# Side-chain changes in a minibinder against a Burkholderiales TIR domain-containing protein

## The two proteins

The target was a TIR domain-containing protein from Burkholderiales, and the sequence shown may be one domain of it. TIR domains are widespread signalling modules, found in bacteria as well as in plants and animals. The binder was an 81-residue minibinder.

Target sequence: MTRAFYSFHFDNDVARAGQVRNMGVVDGDQVVDDNSWEKVKRAGDHAIQTWIDDQMARCDVVIVLVGSQTASRKWINYEICRAWDTYKPVFGIRIHGLKNFQGLTSQMGENPFDKLTVGNAPMSNYVPLRMPNGLDSKGIYADIERNIQNWIRSAPARSRG

Starting binder sequence: MDPRVLRLFEEILREYGADNILGVEYFPLEEPDGVVRYIFNILYRDPRGNPVLLSIVFRVRGDDIRVILKRRVESIRALLQ

In silico complex, binder last:
């Protein structure tokens, strides 16, 4: 069973992320108990980076769930760069066609991999952002579910050398 | 909606205390051979104020109903914005 680290913008996309995370891909994220949460809240950026590094190290793939406001977010950028720099497979899935808790889809956002570089080129030259096909949100859900294992198998990692 | 699924969903919500529901989504997915999956995602706030995502999937084939329930505390992900 593949363990995945999901990177997403909580406020905009938690409902959409919940839909994807329940598609039978084993979630590599650990549930942090309430005491660990209070410790992370107080300890600042270093504690957050350490937590991300530890959780990501336990996963086989990093999946960026891209909604309307995902690109250029500080911690999403950290997660993408950390995945790449540690040779972890990474790719994105556009999820704006899934509904939020108000039953609304959103607009297609920027590609976060366009905003990051590998050498002198955009990271999007190397890391794919998948666009699900569907006429409505149910169709988009079904398309993600149908393809996600293939997308995971195809996910690129930084080349050694 | 299958009335058995609705009844089971309501029973589960009572166990989790529906007073703090921040959002609910629901949709059915029809599959071959008469299987239907009813997928519910519920965001609620626990007594400490932490956002919790509860995911309930009912898989129905005739008289057979299987329930998959996952609960995730999302307080850390909420911080990572």
């Amino acid at each position: 069973m593949t363990r995945a680290f999901y990177s997403f913008h909580f406020d905009n996309d938690v409902a959409r992320a919940g839909q994807v995370r329940n598609m039978g891909v084993v979630d590599g994220d650990q549930v942090v108990d309430d005491n660990s949460w209070e410790k992370v809240k107080r300890a600042g950026d270093h504690a957050i980076q350490t937590w991300i590094d530890d959780q990501m190290a336990r996963c086989d793939v990093v999946i960026v769930l891209v909604g309307s406001q995902t690109a250029s977010r500080k911690w999403i950028n950290y997660e993408i760069c950390r995945a790449w720099d540690t040779y972890k497979p990474v790719f994105g899935i556009r999820i704006h066609g899934l509904k939020n808790f108000q039953g609304l889809t959103s607009q297609m956002g920027e590609n976060p991999f366009d905003k990051l570089t590998v050498g002198n080129a955009p990271m999007s030259n190397y890391v794919p952002l998948r666009m699900p096909n569907g006429l409505d949100s149910k169709g988009i859900y079904a398309d993600i579910e149908r393809n996600i294992q293939n997308w995971i198998r195809s996910a690129p990692a930084r080349s050694r050398g | 909606m299958d009335p058995r699924v609705l009844r089971l969903f309501e029973e589960i919500l009572r166990e989790y205390g529906a007073d703090n529901i921040l959002g609910v989504e629901y949709f059915p997915l029809e599959e071959p051979d008469g299987v239907v999956r009813y997928i519910f995602n519920i965001l609620y706030r626990d007594p400490r104020g932490n956002p919790v995502l509860l995911s309930i999937v009912f898989r129905v084939r005739g008289d057979d109903i299987r329930v998959i329930l996952k609960r995730r505390v999302e307080s850390i992900r909420a911080l990572l914005q």

Structures and outcomes alike were computed with a structural model, not measured; the effects described are likely, but remain untested.

## The site on the target

The site combined a greasy, aromatic surface with charged groups. Target residues F10, W37, W51, W75, F101 and Y141 offered broad nonpolar faces. Around them lay the acids D11, D34, E38, E79 and E145 and the bases R21 and K138.

The binder met this surface with its four strands and its C-terminal loop. In the starting model, binder F27 and L29 on strand 1 lay against target Y141, while R37 on strand 2 formed a salt bridge with E145. N41, also on strand 2, hydrogen-bonded to N22. In the C-terminal loop, I76 sat among V32, W37, V40 and W51, R77 paired with E79, and Q81 hydrogen-bonded to D11.

## N50Q

The first mutant carried a single change on strand 3, N50Q, and it ranked worse than the starting design, which remained the current lead. N50 had come only marginally near target D34 and W37. The longer Q50 lay against W37, an apparent gain, so the contacts do not explain the result.

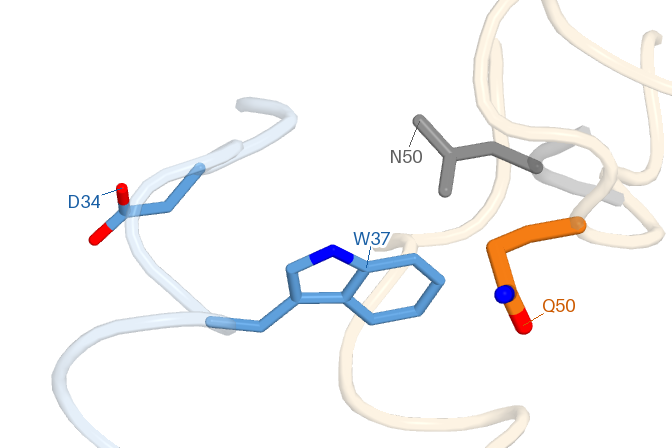
Close-up of N50Q with target residues D34 and W37; the old side chain is gray, the new one orange and the target's residues blue. Each close-up shows one of several predicted models, with close polar atoms joined by dashes; the description keeps to bonds found in a majority of the models.

## N50R

This mutant changed the same strand 3 residue to arginine, and it ranked better, becoming the current lead. Where N50 had made only marginal contact, R50 lay against W37 and formed a salt bridge with E38. A likely reason is charge: a positive side chain suits a patch that holds both D34 and E38, which neutral glutamine could not exploit in the same way.

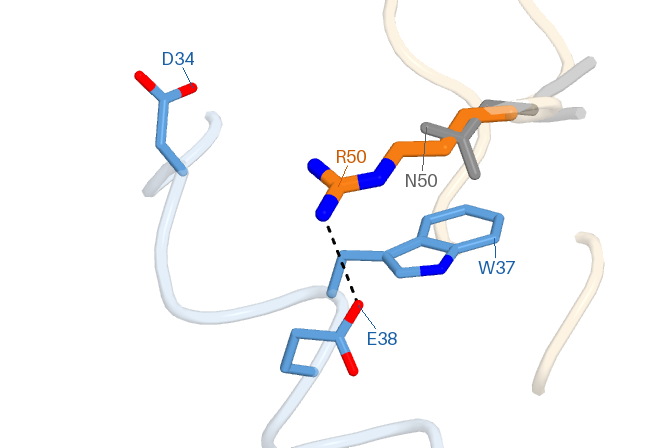
Close-up of N50R with target residues D34, W37 and E38.

## L29A, L43F and L69I

Three changes were made together, on strands 1, 2 and 4, and computed binding went down sharply; the current lead stayed. In that lead, L29 touched K138 and Y141, L43 touched F10 and F101, and L69 touched N22. The mutant's placement on the target was too uncertain for its new contacts to be read. Loss of nonpolar bulk at L29A may have contributed, but the trio does not show which change did the harm.

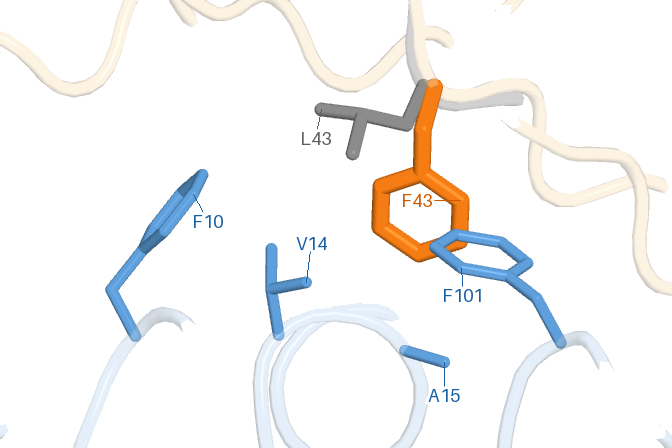
Close-up of L43F, laid onto the earlier design's pose, with target residues F10, V14, A15 and F101.

## F40M

F40M, on strand 2, left the ranking about the same, and the current lead was kept. Both the old phenylalanine and the new methionine came only marginally near target N22. The likely reason is that one nonpolar side chain replaced another where the target was hardly involved. The model also lost the R50 salt bridge with E38 and the contact between L80 and I48, without a clear change in rank.

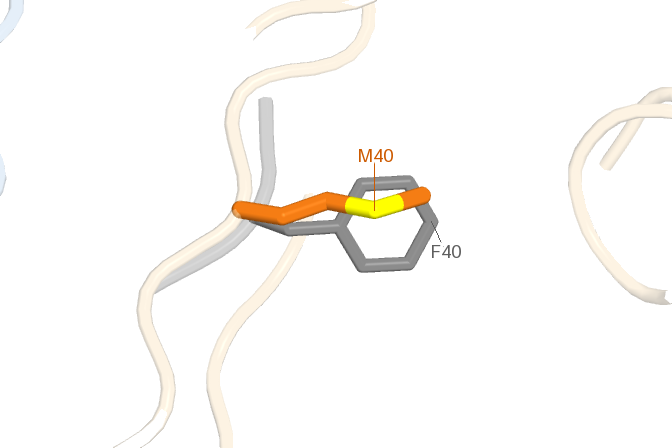
Close-up of F40M, with no target residue close enough to be drawn.

## E25Q and E74P

This mutant paired E25Q on strand 1 with E74P on strand 4. It was superior by the score and became the current lead. E25 had hydrogen-bonded to Q19 and touched A15, Q19 and F101. Q25 kept the hydrogen bond to Q19 and the contact with F101, and its side chain added hydrogen bonds to the backbone of K99 and N100. E74 had touched V32 with its negative charge near that of D34; P74 touched Q30 and V32 without that charge. Better polar matching and relief of repulsion are both plausible reasons, but the pair does not separate them.

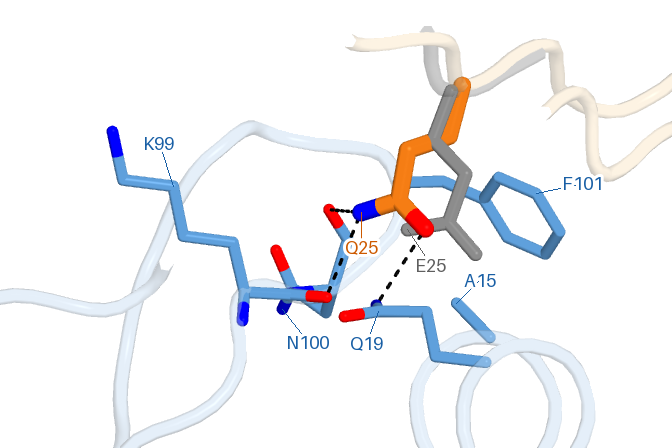
Close-up of E25Q with target residues A15, Q19, K99, N100 and F101.

## R77I

With R77I in the C-terminal loop, the modelled interaction got weaker, and the current lead held. R77 had touched S7, F8 and F10, hydrogen-bonded through its side chain to the backbone of F8, and formed a salt bridge with E79. I77 made no lasting contact with the target. Isoleucine can neither pair with an acid nor hydrogen-bond through its side chain, which probably accounts for the drop. New contacts elsewhere, such as F27 and L29 against K138, did not make up for it.

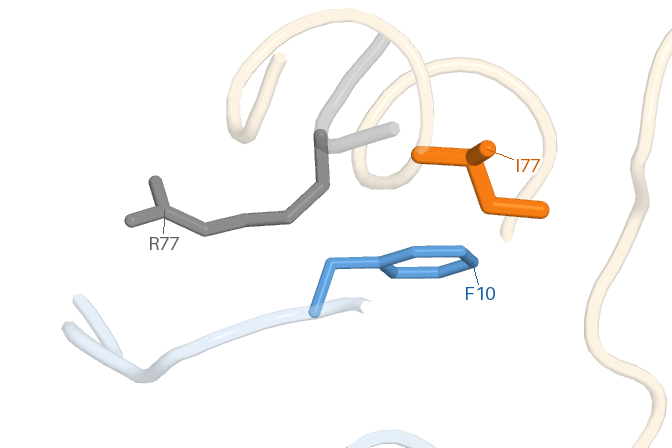
Close-up of R77I, with the old binder laid onto the new pose, and target residue F10.

## L29H, N41S and I42A

One change on strand 1 and two on strand 2 were combined here, and predicted binding was essentially unchanged; the current lead was retained. L29 had lain against Y141, whereas H29 touched A142 and hydrogen-bonded to E145. N41 had touched G18 and hydrogen-bonded to N22, but the shorter S41 was only marginally near G18, N22 and F101. Residue 42 was at the margin before and after. The new polar contact at H29 may have offset the loss at S41, though the trio cannot confirm it.

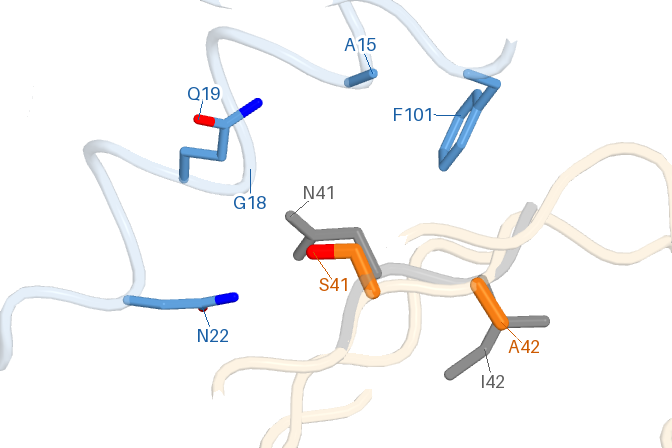
Close-up of N41S and I42A with target residues A15, G18, Q19, N22 and F101.

## G23E, V73I and A78E

This mutant joined G23E on strand 1, V73I on strand 4 and A78E in the C-terminal loop. The three together were predicted to boost binding, and the mutant became the current lead. G23 had come only marginally near F101; E23 lay against it and hydrogen-bonded to Q102. I73 touched R21 as V73 had, and E78 touched F10 as A78 had. The clearest new contacts were therefore those of E23, plausibly because glycine has no side chain to offer, but the individual shares remain unknown.

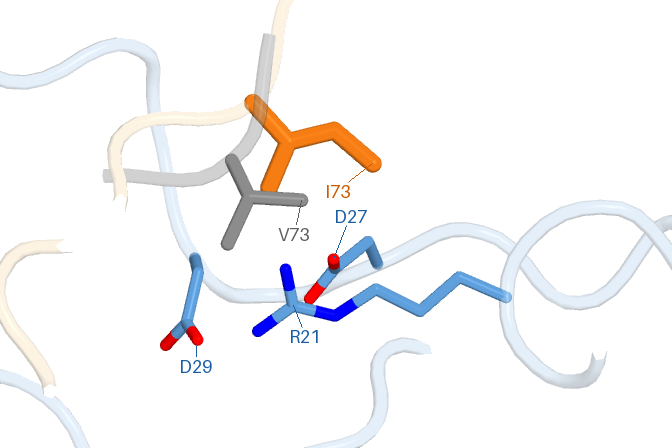
Close-up of V73I with target residues R21, D27 and D29.

## I39A

The strand 2 change I39A ranked worse, so the current lead stood. I39 had lain against Y141, and A39 made no lasting contact with the target. The smaller side chain probably left the tyrosine's nonpolar face less well covered. Nearby, the hydrogen bond from the backbone of P28 to K138 and the contact between L29 and K138 were also lost.

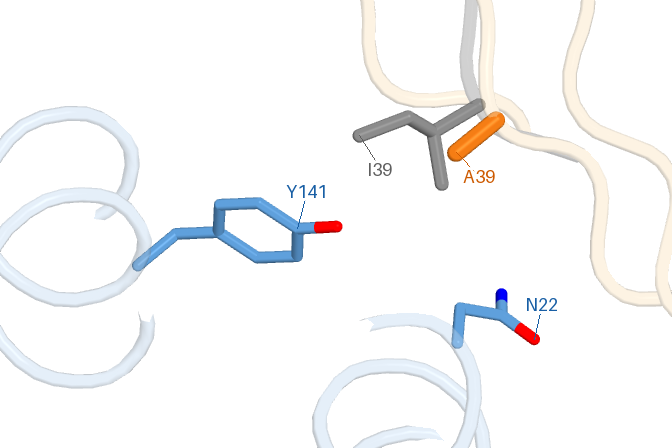
Close-up of I39A with target residues N22 and Y141.

## R50N, L69I and I76Y

Changes on strand 3, strand 4 and the C-terminal loop were combined in this mutant, which was inferior by the score; the current lead was unchanged. By this stage R50 formed a salt bridge with D34, hydrogen-bonded through its side chain to the backbone of V32 and D33, and touched W37. N50 kept only a hydrogen bond to E38. I69 still touched N22 and added G24, while Y76 kept W37 and W51 but lost V32 and V40. Removing the positive charge at residue 50 probably hurt, though the other two changes may have shared in the loss.

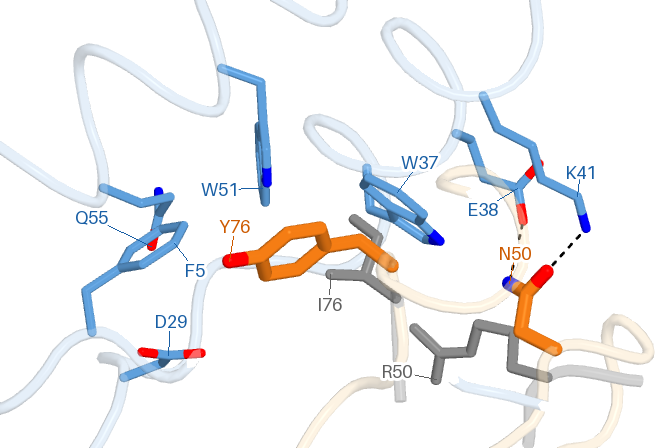
Close-up of I76Y and R50N with target residues F5, D29, W37, E38, K41, W51 and Q55.

## R37E

Reversing a charge on strand 2, R37E was predicted to diminish binding greatly, and the current lead remained in place. R37 had formed a salt bridge with E145; E37 made no lasting contact with the target. The likely reason is simple: an acid replaced the base that had paired with a target acid, so attraction gave way to possible repulsion.

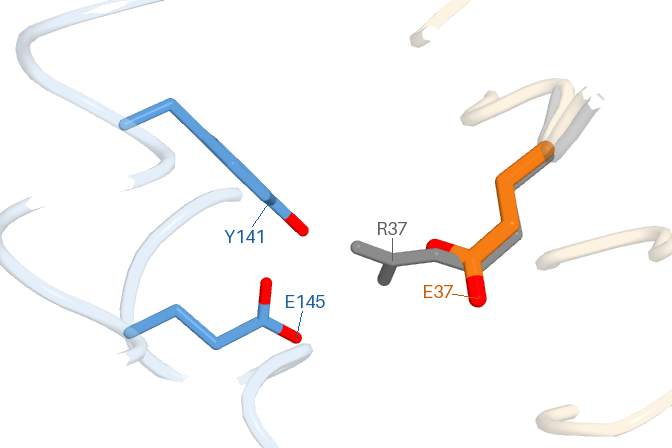
Close-up of R37E with target residues Y141 and E145.

## I73R

I73R, on strand 4, ranked far worse, and the current lead was kept. I73 had lain against R21, whereas R73 touched V31 in a model where the whole binder had shifted. Contacts of R48 with D34, R50 with W37 and P51 with F10 disappeared. Repulsion between the new arginine and R21 may have driven this, but the shift makes any single cause uncertain.

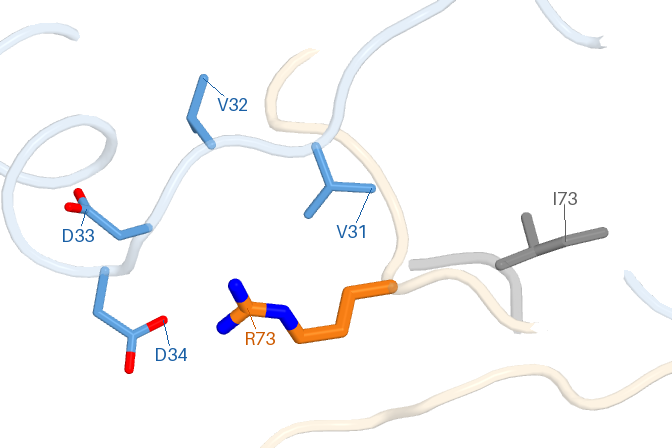
Close-up of I73R, with the old binder laid onto the new pose, and target residues V31, V32, D33 and D34.

## R50Y

In the R50Y mutant, changed on strand 3, computed binding went down, and the current lead stayed. Y50 still touched W37 and hydrogen-bonded to E38, but the salt bridge with D34 and the hydrogen bonds to the backbone of V32 and D33 were gone. An aromatic ring could meet the tryptophan, yet it probably could not replace a positive charge beside these acids.

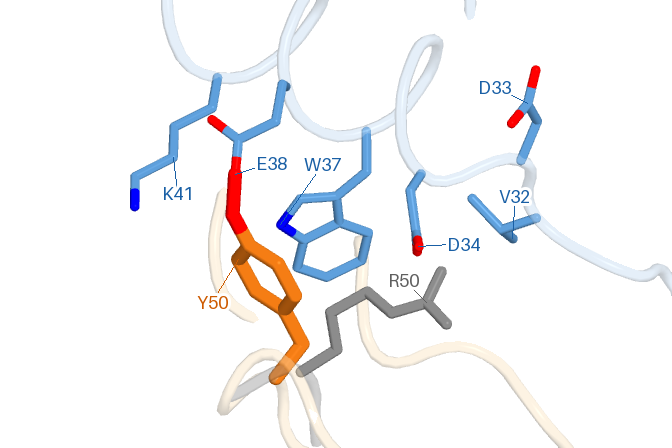
Close-up of R50Y with target residues V32, D33, D34, W37, E38 and K41.

## F27E

F27E, on strand 1, weakened the modelled interaction, leaving the current lead as it was. F27 had touched Q19 and Y141; E27 came only marginally near K138. An acid near a lysine might seem favorable, but here it probably did not repay the loss of a large aromatic side chain against Y141. The contact between N41 and G18 was lost as well.

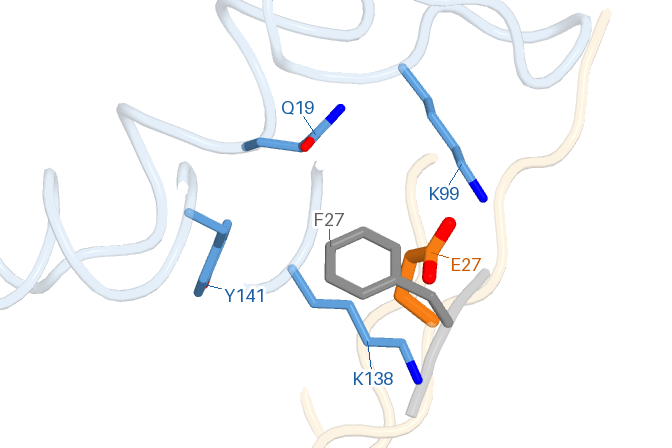
Close-up of F27E with target residues Q19, K99, K138 and Y141.

## R71F and R72Q

These neighboring changes on strand 4 gave a mutant that ranked worse, and the current lead was retained. The side chain of R71 had hydrogen-bonded to the backbone of R21; F71 instead lay against R21 and N22. R72 had been marginally near V31, and Q72 made no lasting contact. Loss of the hydrogen bond at residue 71 is the likelier cause, but the pair was not separated.

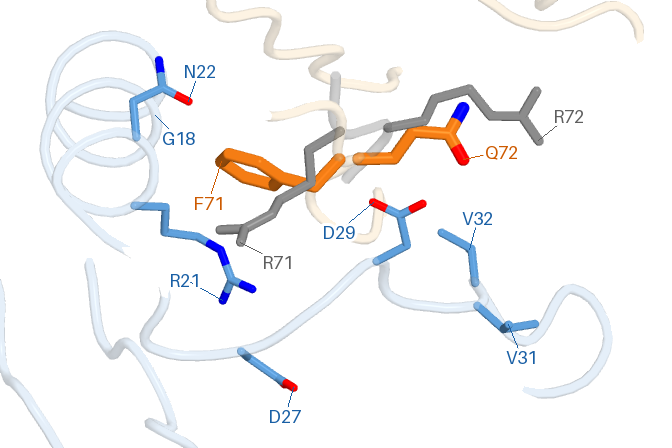
Close-up of R71F and R72Q with target residues G18, R21, N22, D27, D29, V31 and V32.

## N41L, P74I and Q81L

This mutant combined N41L on strand 2, P74I on strand 4 and Q81L at the C-terminus. It ranked far worse, and the current lead held. L41 touched A15, G18, Q19 and F101 but lost the hydrogen bond that N41 had made to N22. I74 kept V31 and lost V32. L81 still touched F10, but the side-chain hydrogen bonds of Q81 to D11 and its backbone were gone. Nonpolar side chains probably could not replace this lost hydrogen bonding, although the trio hides each change's share.

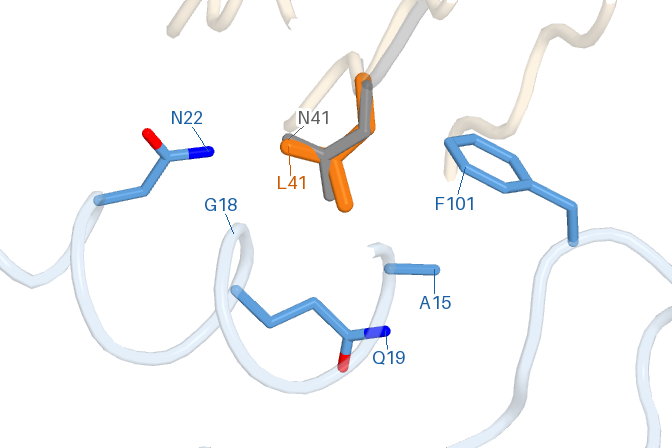
Close-up of N41L with target residues A15, G18, Q19, N22 and F101.

## L29F and R77Q

L29F on strand 1 and R77Q in the C-terminal loop together made a mutant far inferior by the score, and the current lead was not replaced. F29 kept its contact with Y141 and gained A142, but lost K138. Q77 touched only F10, without the salt bridge to E79 or the hydrogen bond to the backbone of F8. Loss of the positive charge at residue 77 probably contributed, in line with R77I, but the share of L29F is unknown.

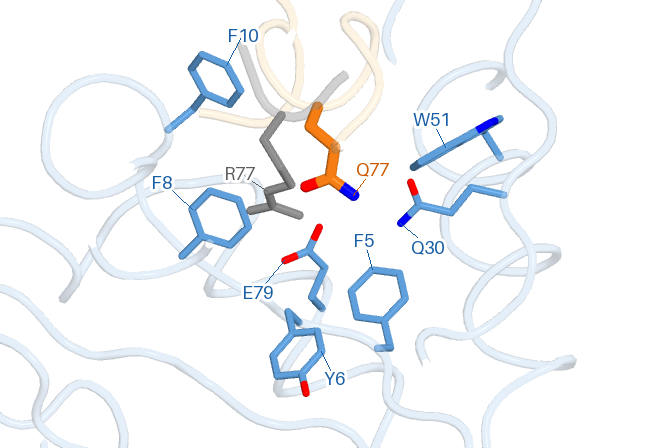
Close-up of R77Q with target residues F5, Y6, F8, F10, Q30, W51 and E79.

## The best design

The overall best was the mutant that added G23E, V73I and A78E to N50R, E25Q and E74P. It ranked far better than the starting design, and its interface was modelled with confidence.

Best binder sequence: MDPRVLRLFEEILREYGADNILEVQYFPLEEPDGVVRYIFNILYRDPRGRPVLLSIVFRVRGDDIRVILKRRIPSIRELLQ

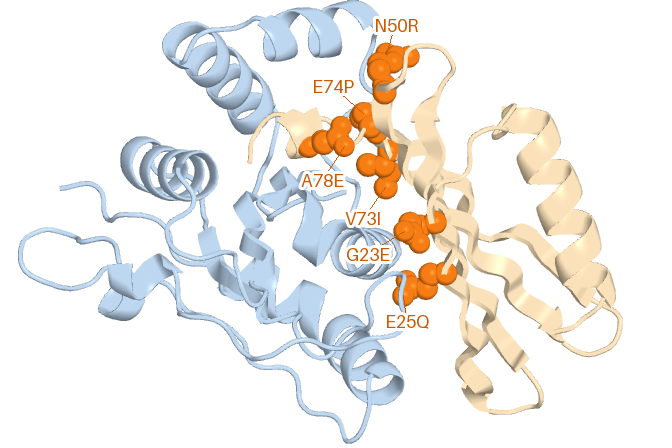
The whole complex, with the target pale blue, the binder pale orange and the side chains that differ from the start shown as orange spheres.

## What this target wants from a binder

The predictions favor arginine at three binder positions that face target acids. R37 answered E145, and reversing its charge was very costly. R50 suited the patch around D34 and E38 better than glutamine or tyrosine did, and asparagine there also fell short, once alone at the start and once among other changes. R77 served E79 and the backbone of F8; isoleucine was worse, as was glutamine when paired with L29F.

They also favor nonpolar side chains against Y141: a large aromatic at residue 27 and isoleucine rather than alanine at 39. Residue 73, beside R21, should stay nonpolar and not carry a positive charge. Residue 29 is less settled, since alanine, histidine and phenylalanine were tried only alongside other changes.

Polar side chains appear useful at residue 25, near Q19 and the K99–N100 backbone, at 41 near N22, and at 81 near D11. Those lessons, like the benefits of E23, P74 and E78, rest on combined changes and stay tentative. Residue 40 tolerated a nonpolar swap.

What to avoid, on these predictions, is an acid facing E145, a base pressed toward R21, or the loss of an arginine that pairs with a target acid. Added contact alone was no guarantee of a better rank, as N50Q showed.